The target is a bacterial enoyl-CoA hydratase/isomerase.

Target sequence: MTTSNLLVECRDQVAHITINRPDAMNALNPATADELKRTIKELEKSVEAKAVVITGQGPKAFCAGGDVALMRTLGPIEARKVALGVAELFHTIESSPLVVIAAVNGYALGGGCELAMACDLRLAAEKAQLGQPEINLGILPGWGGTQRLPRLIGVSRAKKLIFTGERITAQQAMEFGLVDEVLPGDELLEAAHALAVTIAGKPQSAIRMIKQSIYHGMQMDLDRAIRYEAELFGMCFATKDKQEGMDAFFEKRPPKWQDC

Starting binder sequence: LPRRKKMNFDKFFKHLDHMIERVDELGKRTGEEDNKLFDAEAHIFRLALQVLRQMMDTHGASEAEEQRYRELEERIEEVKEEKRRRQ

The two are predicted to dock like this:
């Protein structure tokens, strides 16, 4: 499943996707975005992976942005198409039945910060820095940063970061709610792997329902969201794992998940 | 790459059948509040149908199951069209 811009390996039912453009600071060009989308879709059909970790190759960056050289050449129509193509990738991540963890090993800037925010969870190395510096190129974060960042850290903090283009430390990002945990750099990938293994050990139909419930529920009013949750709750009762989980509970034994 | 074990979708289809029956019944009512509820329930149905699509893509589905899925897609569009004609 390795592609020209990605390294992909599966271990312990966790797929590790490494963005492998270290000479470009792991920038998210259109080819890499398409490869990520295709890789996620392929993993959804595989028995080898039940959770995903995304990280950057090398010591410097998770993903330091989009392809500025390309964007330099674009007019408005083409730029909009690029943004919608990247939106398609991020929608694929957010709507995927697989839980996707960003292991932010270094710089996560611009499109790289936006990629990290599209993941379900974010762990960061102590040295990592995050930010939306697009103002310094005369543009806004066009790949969802003006929408995801304020939802994660609040409107005022998001405006300050986006208006100024300033970077924040991993520790500040955790304090703001942008990342979930900060770790020494040499512990980051194993911590992300361990979290992914924990998630991979859960009934995957229920994981899917949780992820869909939260994702779509947050896009509607609370009453409609609760009704949607109730329908997905009902769908859980159509799975074999619902019966196994409840039987195991009453029989005082560990459940054996079949993910169906 | 190996694929996931095939899943039996019958109970999921029955769940969605119940949902679309509720949407259809709401569509027969008139009034601003009933129209809002109809729109909300139709939207929720489409989102639940997307979850079923996703599961069918993950686990594989028979041609009969694919046809049943298409019938649900057609049915929600029929229900929405009948609602529009009543307005």

All structures and outcomes described here come from computation, not from experiment.

The first variant is M7R+F12L. The binder's loop residue Met7 rests against target Cys260, while Phe12, in helix 1, covers target Met235, Ala238 and Thr239. The pair is predicted to underperform the starting design and is dropped. No reliable pose emerges, so neither new side chain can be assigned contacts or blamed individually.

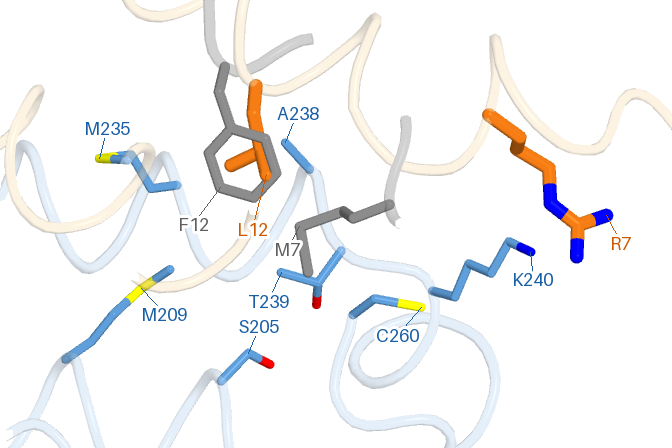
M7R+F12L near target Met235, Ala238, Thr239 and Cys260, with old side chains gray, new ones orange and target residues blue. Dashes in these pictures mark polar contacts in a single prediction; a bond that most other predictions lack is treated as absent in the text.

M7I+T58Q+R85A changes Met7 again, along with Thr58 in helix 2, which grazes target Glu44 and Arg208, and Arg85 in helix 3, which has no lasting target contact. Predicted binding surpasses the starting design, and all three mutations are kept. Ile7 retains the Cys260 contact and Ala85 stays off the interface. Gln58 hydrogen-bonds to target Arg208 and the Glu44 backbone and leans on Pro97. Its longer reach plausibly helps, though this variant does not isolate it.

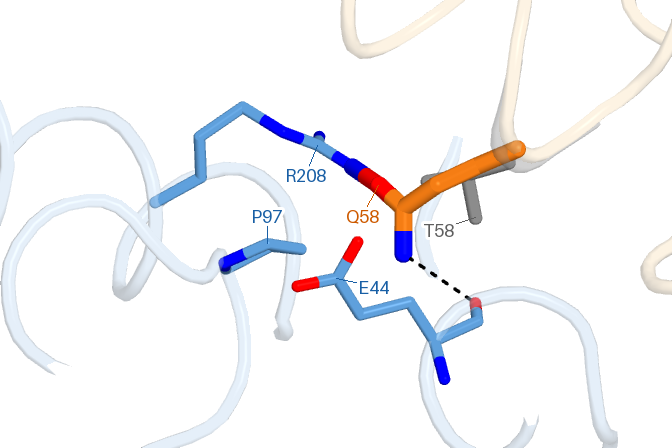
T58Q with target Glu44, Pro97 and Arg208.

R4L replaces a binder loop arginine that hydrogen-bonds to the target backbone at Glu44, Lys45, Ser46 and Ala49. According to the model, it likely diminishes binding, and Arg4 stays. Leu4 makes no persistent contact, and binder Gln58 loses its bond to Glu44. Arginine's several hydrogen-bond donors probably anchor this loop in a way leucine cannot.

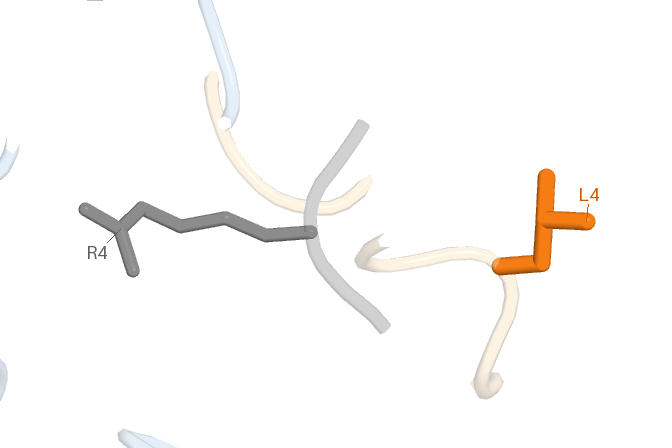
R4L, with the old binder laid onto the new pose.

In K11P+A48L, binder Lys11 of helix 1 lies against target Ala238, and Ala48 of helix 2 only brushes target Tyr228 and Met235. The variant is predicted to bind better and becomes the best design so far. Pro11 keeps the Ala238 contact, while Leu48 nestles among target Tyr228, Glu231, Leu232 and Met235. Filling this largely nonpolar space is a likely benefit, although proline may also contribute.

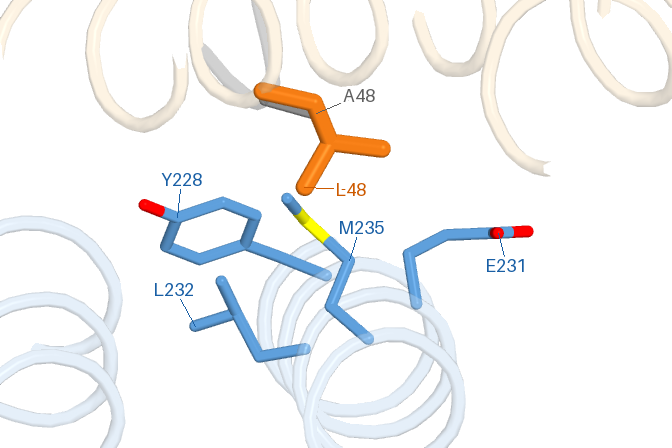
A48L with target Tyr228, Glu231, Leu232 and Met235.

R3L+L37Y alters binder Arg3, a loop residue near the similarly charged target Lys45, and Leu37, which touches target Arg227 from helix 2. Against the best design so far, this set is predicted to fall short and is discarded. Leu3 merely skims target Val47, Tyr37 has no stable contact, and binder Pro2 loses its backbone bond to Val47. A looser N-terminal loop may outweigh any relief from charge repulsion.

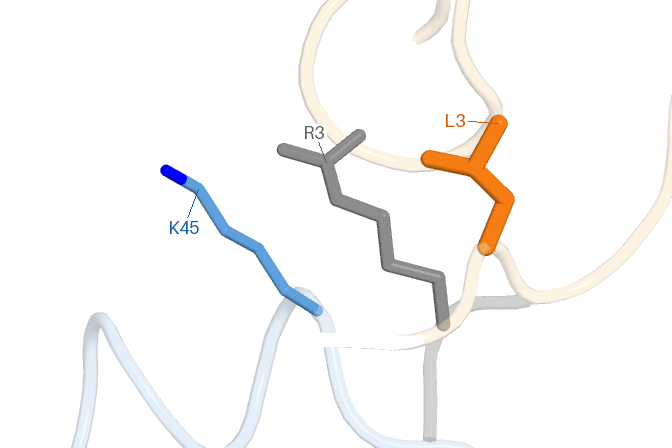
R3L with target Lys45.

F12M changes only the binder ring covering target Met235, Ala238 and Thr239. Its predicted binding falls far below the best design so far, so Phe12 remains. Met12 reaches only Met235, and binder His43, Ile44 and Leu48 lose contacts with target Arg224 or Tyr228. Hydrophobicity alone seems insufficient here: the broad, rigid ring may also help seat helix 2.

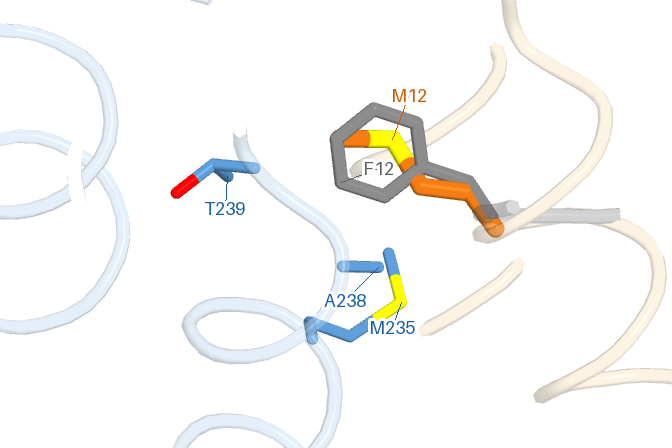
F12M with target Met235, Ala238 and Thr239.

A40D substitutes a helix 2 alanine that sits against target Arg224. The model suggests that it enhances binding, and it is carried forward. Asp40 preserves that contact and forms salt bridges with target Arg224 and Arg227. Attraction to the two arginines apparently outweighs repulsion from nearby target Asp221.

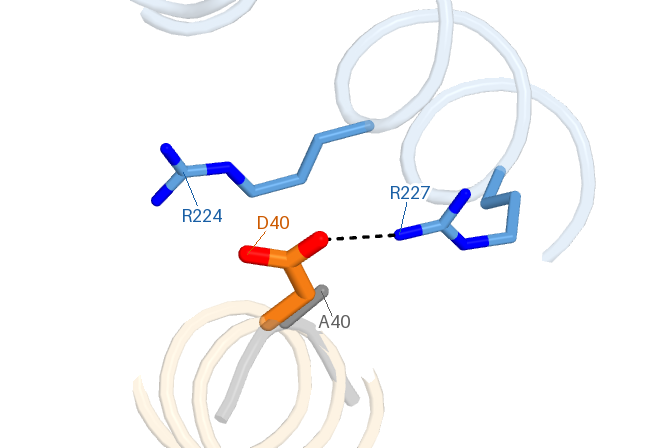
A40D with target Arg224 and Arg227.

Q58A removes the binder amide that bonds to target Arg208 and the Glu44 backbone beside Pro97. The variant is expected to bind worse and is set aside. Ala58 makes only glancing contact with target Glu44, Lys45 and Arg208. This single mutation supports a contribution from Gln58, probably because it spans a gap that alanine, like the original threonine, is too short to bridge.

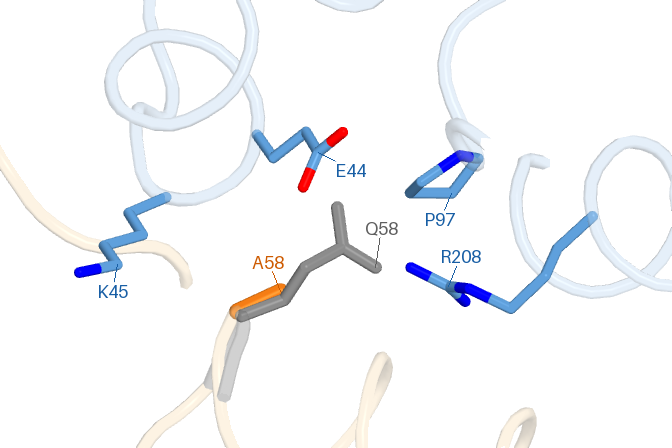
Q58A with target Glu44, Lys45, Pro97 and Arg208.

Q54Y+Q58R replaces Gln58 and its helix 2 neighbor Gln54, which touches target Pro97 and hydrogen-bonds to Arg208 and the Ser95 backbone. This set is predicted to underperform the best design so far by a wide margin, and both glutamines stay. Tyr54 lies against Pro97 and Arg208 but makes neither hydrogen bond. Arg58 bonds to the target backbone at Glu44, Ser46 and Ala49, yet brings positive charge close to Arg208. Losing both bonds to Arg208 and adding repulsion could explain the drop, though the two mutations' shares are unknown.

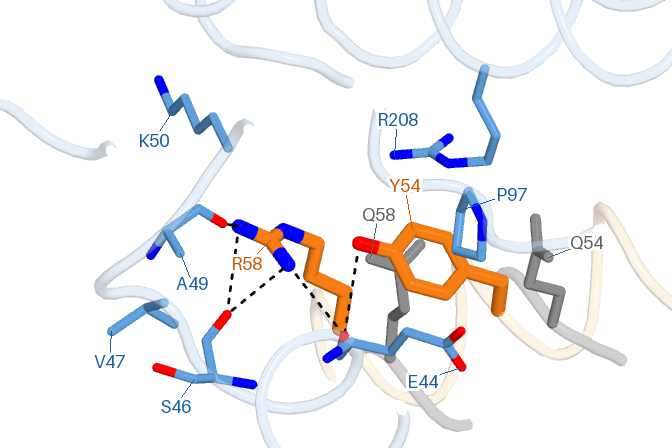
Q54Y+Q58R with target residues including Glu44, Ser46, Ala49, Pro97 and Arg208.

L37I+D40N changes binder Leu37, now only marginally touching target Arg227, and Asp40, paired with Arg224 and Arg227. Computed binding trails the best design so far, and neither mutation is retained. Ile37 makes no consistent contact. Asn40 hydrogen-bonds to Arg224 but cannot form salt bridges. Since asparagine resembles aspartate in size, the missing charge is the likelier cause.

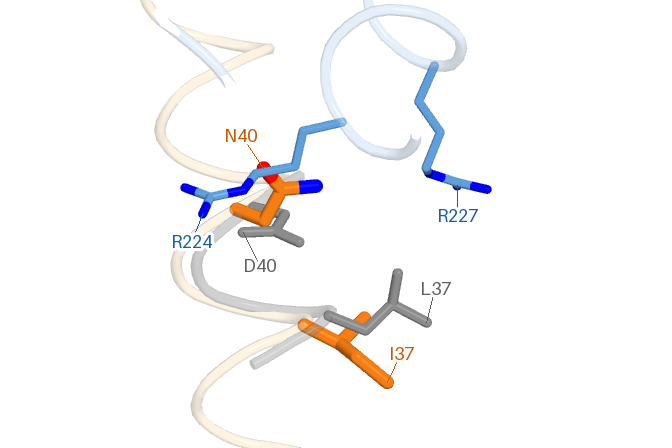
L37I+D40N with target Arg224 and Arg227.

In P2K+H15F, binder Pro2 touches target Val47 and Glu48 and forms a backbone bond with Val47. His15, in helix 1, hydrogen-bonds to target Glu231 and rests on Gly234 and Met235. The model indicates that the pair enhances binding, and both are adopted. Lys2 keeps the Val47 bond and adds one from its backbone, to target Ser46, plausibly because lysine has the backbone NH that proline lacks. Phe15 gives up the hydrogen bonds and lies across Glu231, Gly234 and Met235, where the absence of a glycine side chain may leave room for a flat, nonpolar ring. Either mutation could account for the gain.

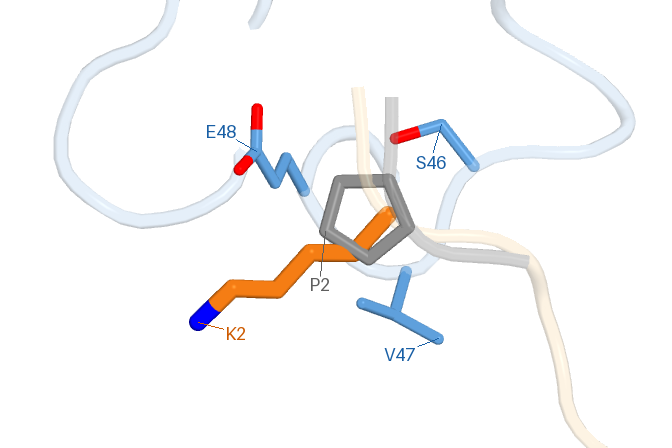
P2K with target Ser46, Val47 and Glu48.

L37Y+Q50R involves two peripheral helix 2 residues: Leu37, at the edge of target Arg227, and Gln50, which grazes target His216. The variant is predicted to bind about as well as the best design so far, which stays unchanged. Tyr37 now rests on Arg227, while Arg50 finds no regular partner. Both positions appear to contribute little, which suggests that R3L mattered more in the earlier variant containing L37Y.

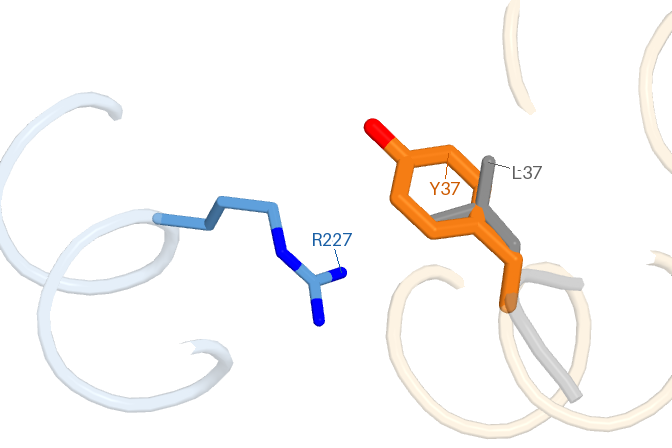
L37Y with target Arg227.

F12H exchanges the binder ring that now contacts target Ala238 and Thr239. It is predicted to underperform the best design so far and is not kept. His12 touches only Ala238, and binder Leu48 and Val51 lose contact with target Met235. Together with F12M, this suggests that the site needs both the breadth and the nonpolar character of phenylalanine.

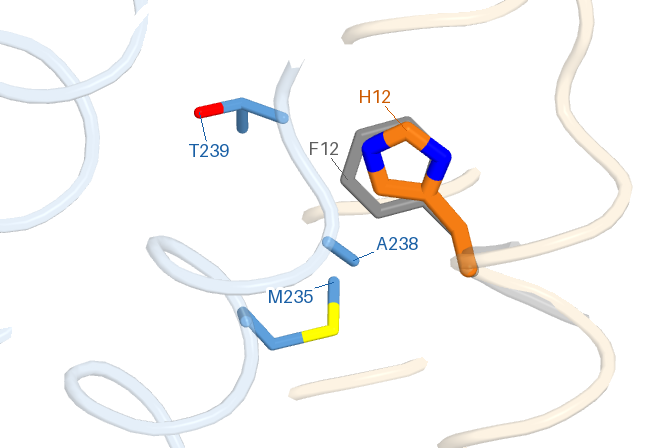
F12H with target Met235, Ala238 and Thr239.

L1Y+F15R changes binder Leu1, which touches target Met1, Ser46 and Glu48, and Phe15, which lies over target Glu231, Gly234 and Met235. Modelled binding is weaker than for the best design so far, and the pair is dropped. Tyr1 holds no contact, and binder Lys2 and Arg4 lose bonds to the target backbone. Arg15 gains a salt bridge with Glu231 but gives up the ring's packing. One new ion pair apparently cannot offset the combined losses.

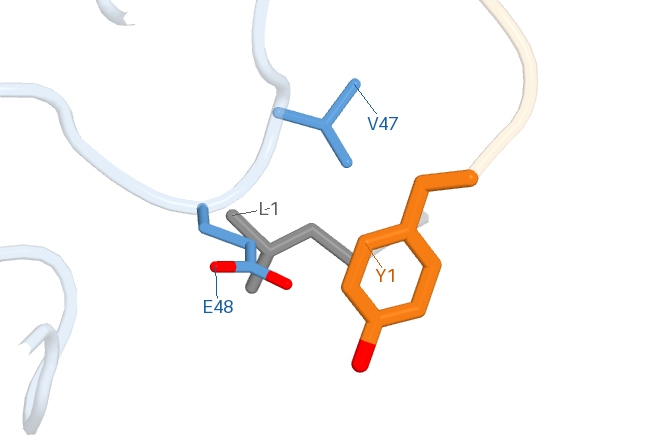
L1Y, with the old binder laid onto the new pose, beside target Val47 and Glu48.

The best design overall carries P2K, M7I, K11P, H15F, A40D, A48L, T58Q and R85A. It is predicted to bind far better than the starting design, with a confidently modelled interface.

Final binder sequence: LKRRKKINFDPFFKFLDHMIERVDELGKRTGEEDNKLFDDEAHIFRLLLQVLRQMMDQHGASEAEEQRYRELEERIEEVKEEKRARQ

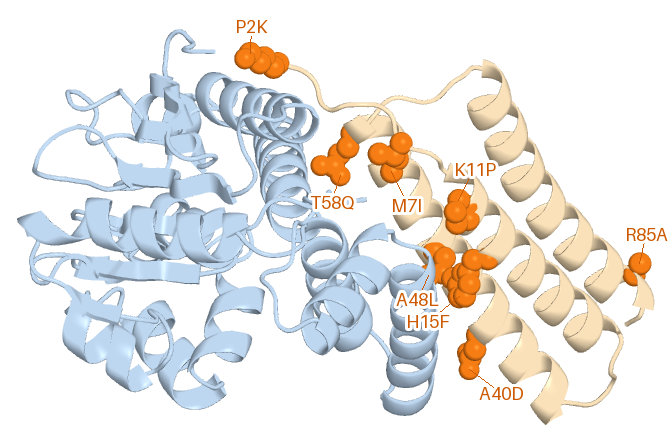
The final complex, with the target pale blue, the binder pale orange and side chains that differ from the start as orange spheres.

For this target, the predictions favor a nonpolar center flanked by well-matched polar contacts. Binder Phe12, Phe15 and Leu48 cover the target surface from Glu231 to Thr239, supported by Ile44, Leu47 and Val51, which were not varied. On one side, binder position 40 favors aspartate facing target Arg224 and Arg227. On the other, glutamines at binder positions 54 and 58 supply neutral hydrogen bonds to target Arg208 and nearby backbone, while Arg4 and the Lys2 backbone hold the target stretch from Glu44 to Ala49.

Single mutations give the firmest support to Arg4, Phe12, Asp40 and Gln58; the other preferences rest on combined mutations or modelled contacts. The predictions disfavor a flexible or polar replacement for Phe12, leucine at position 4 and a short side chain at 58. Less certainly, they argue against removing the charge at 40, trading the ring at 15 for arginine, or placing positive charge beside target Arg208.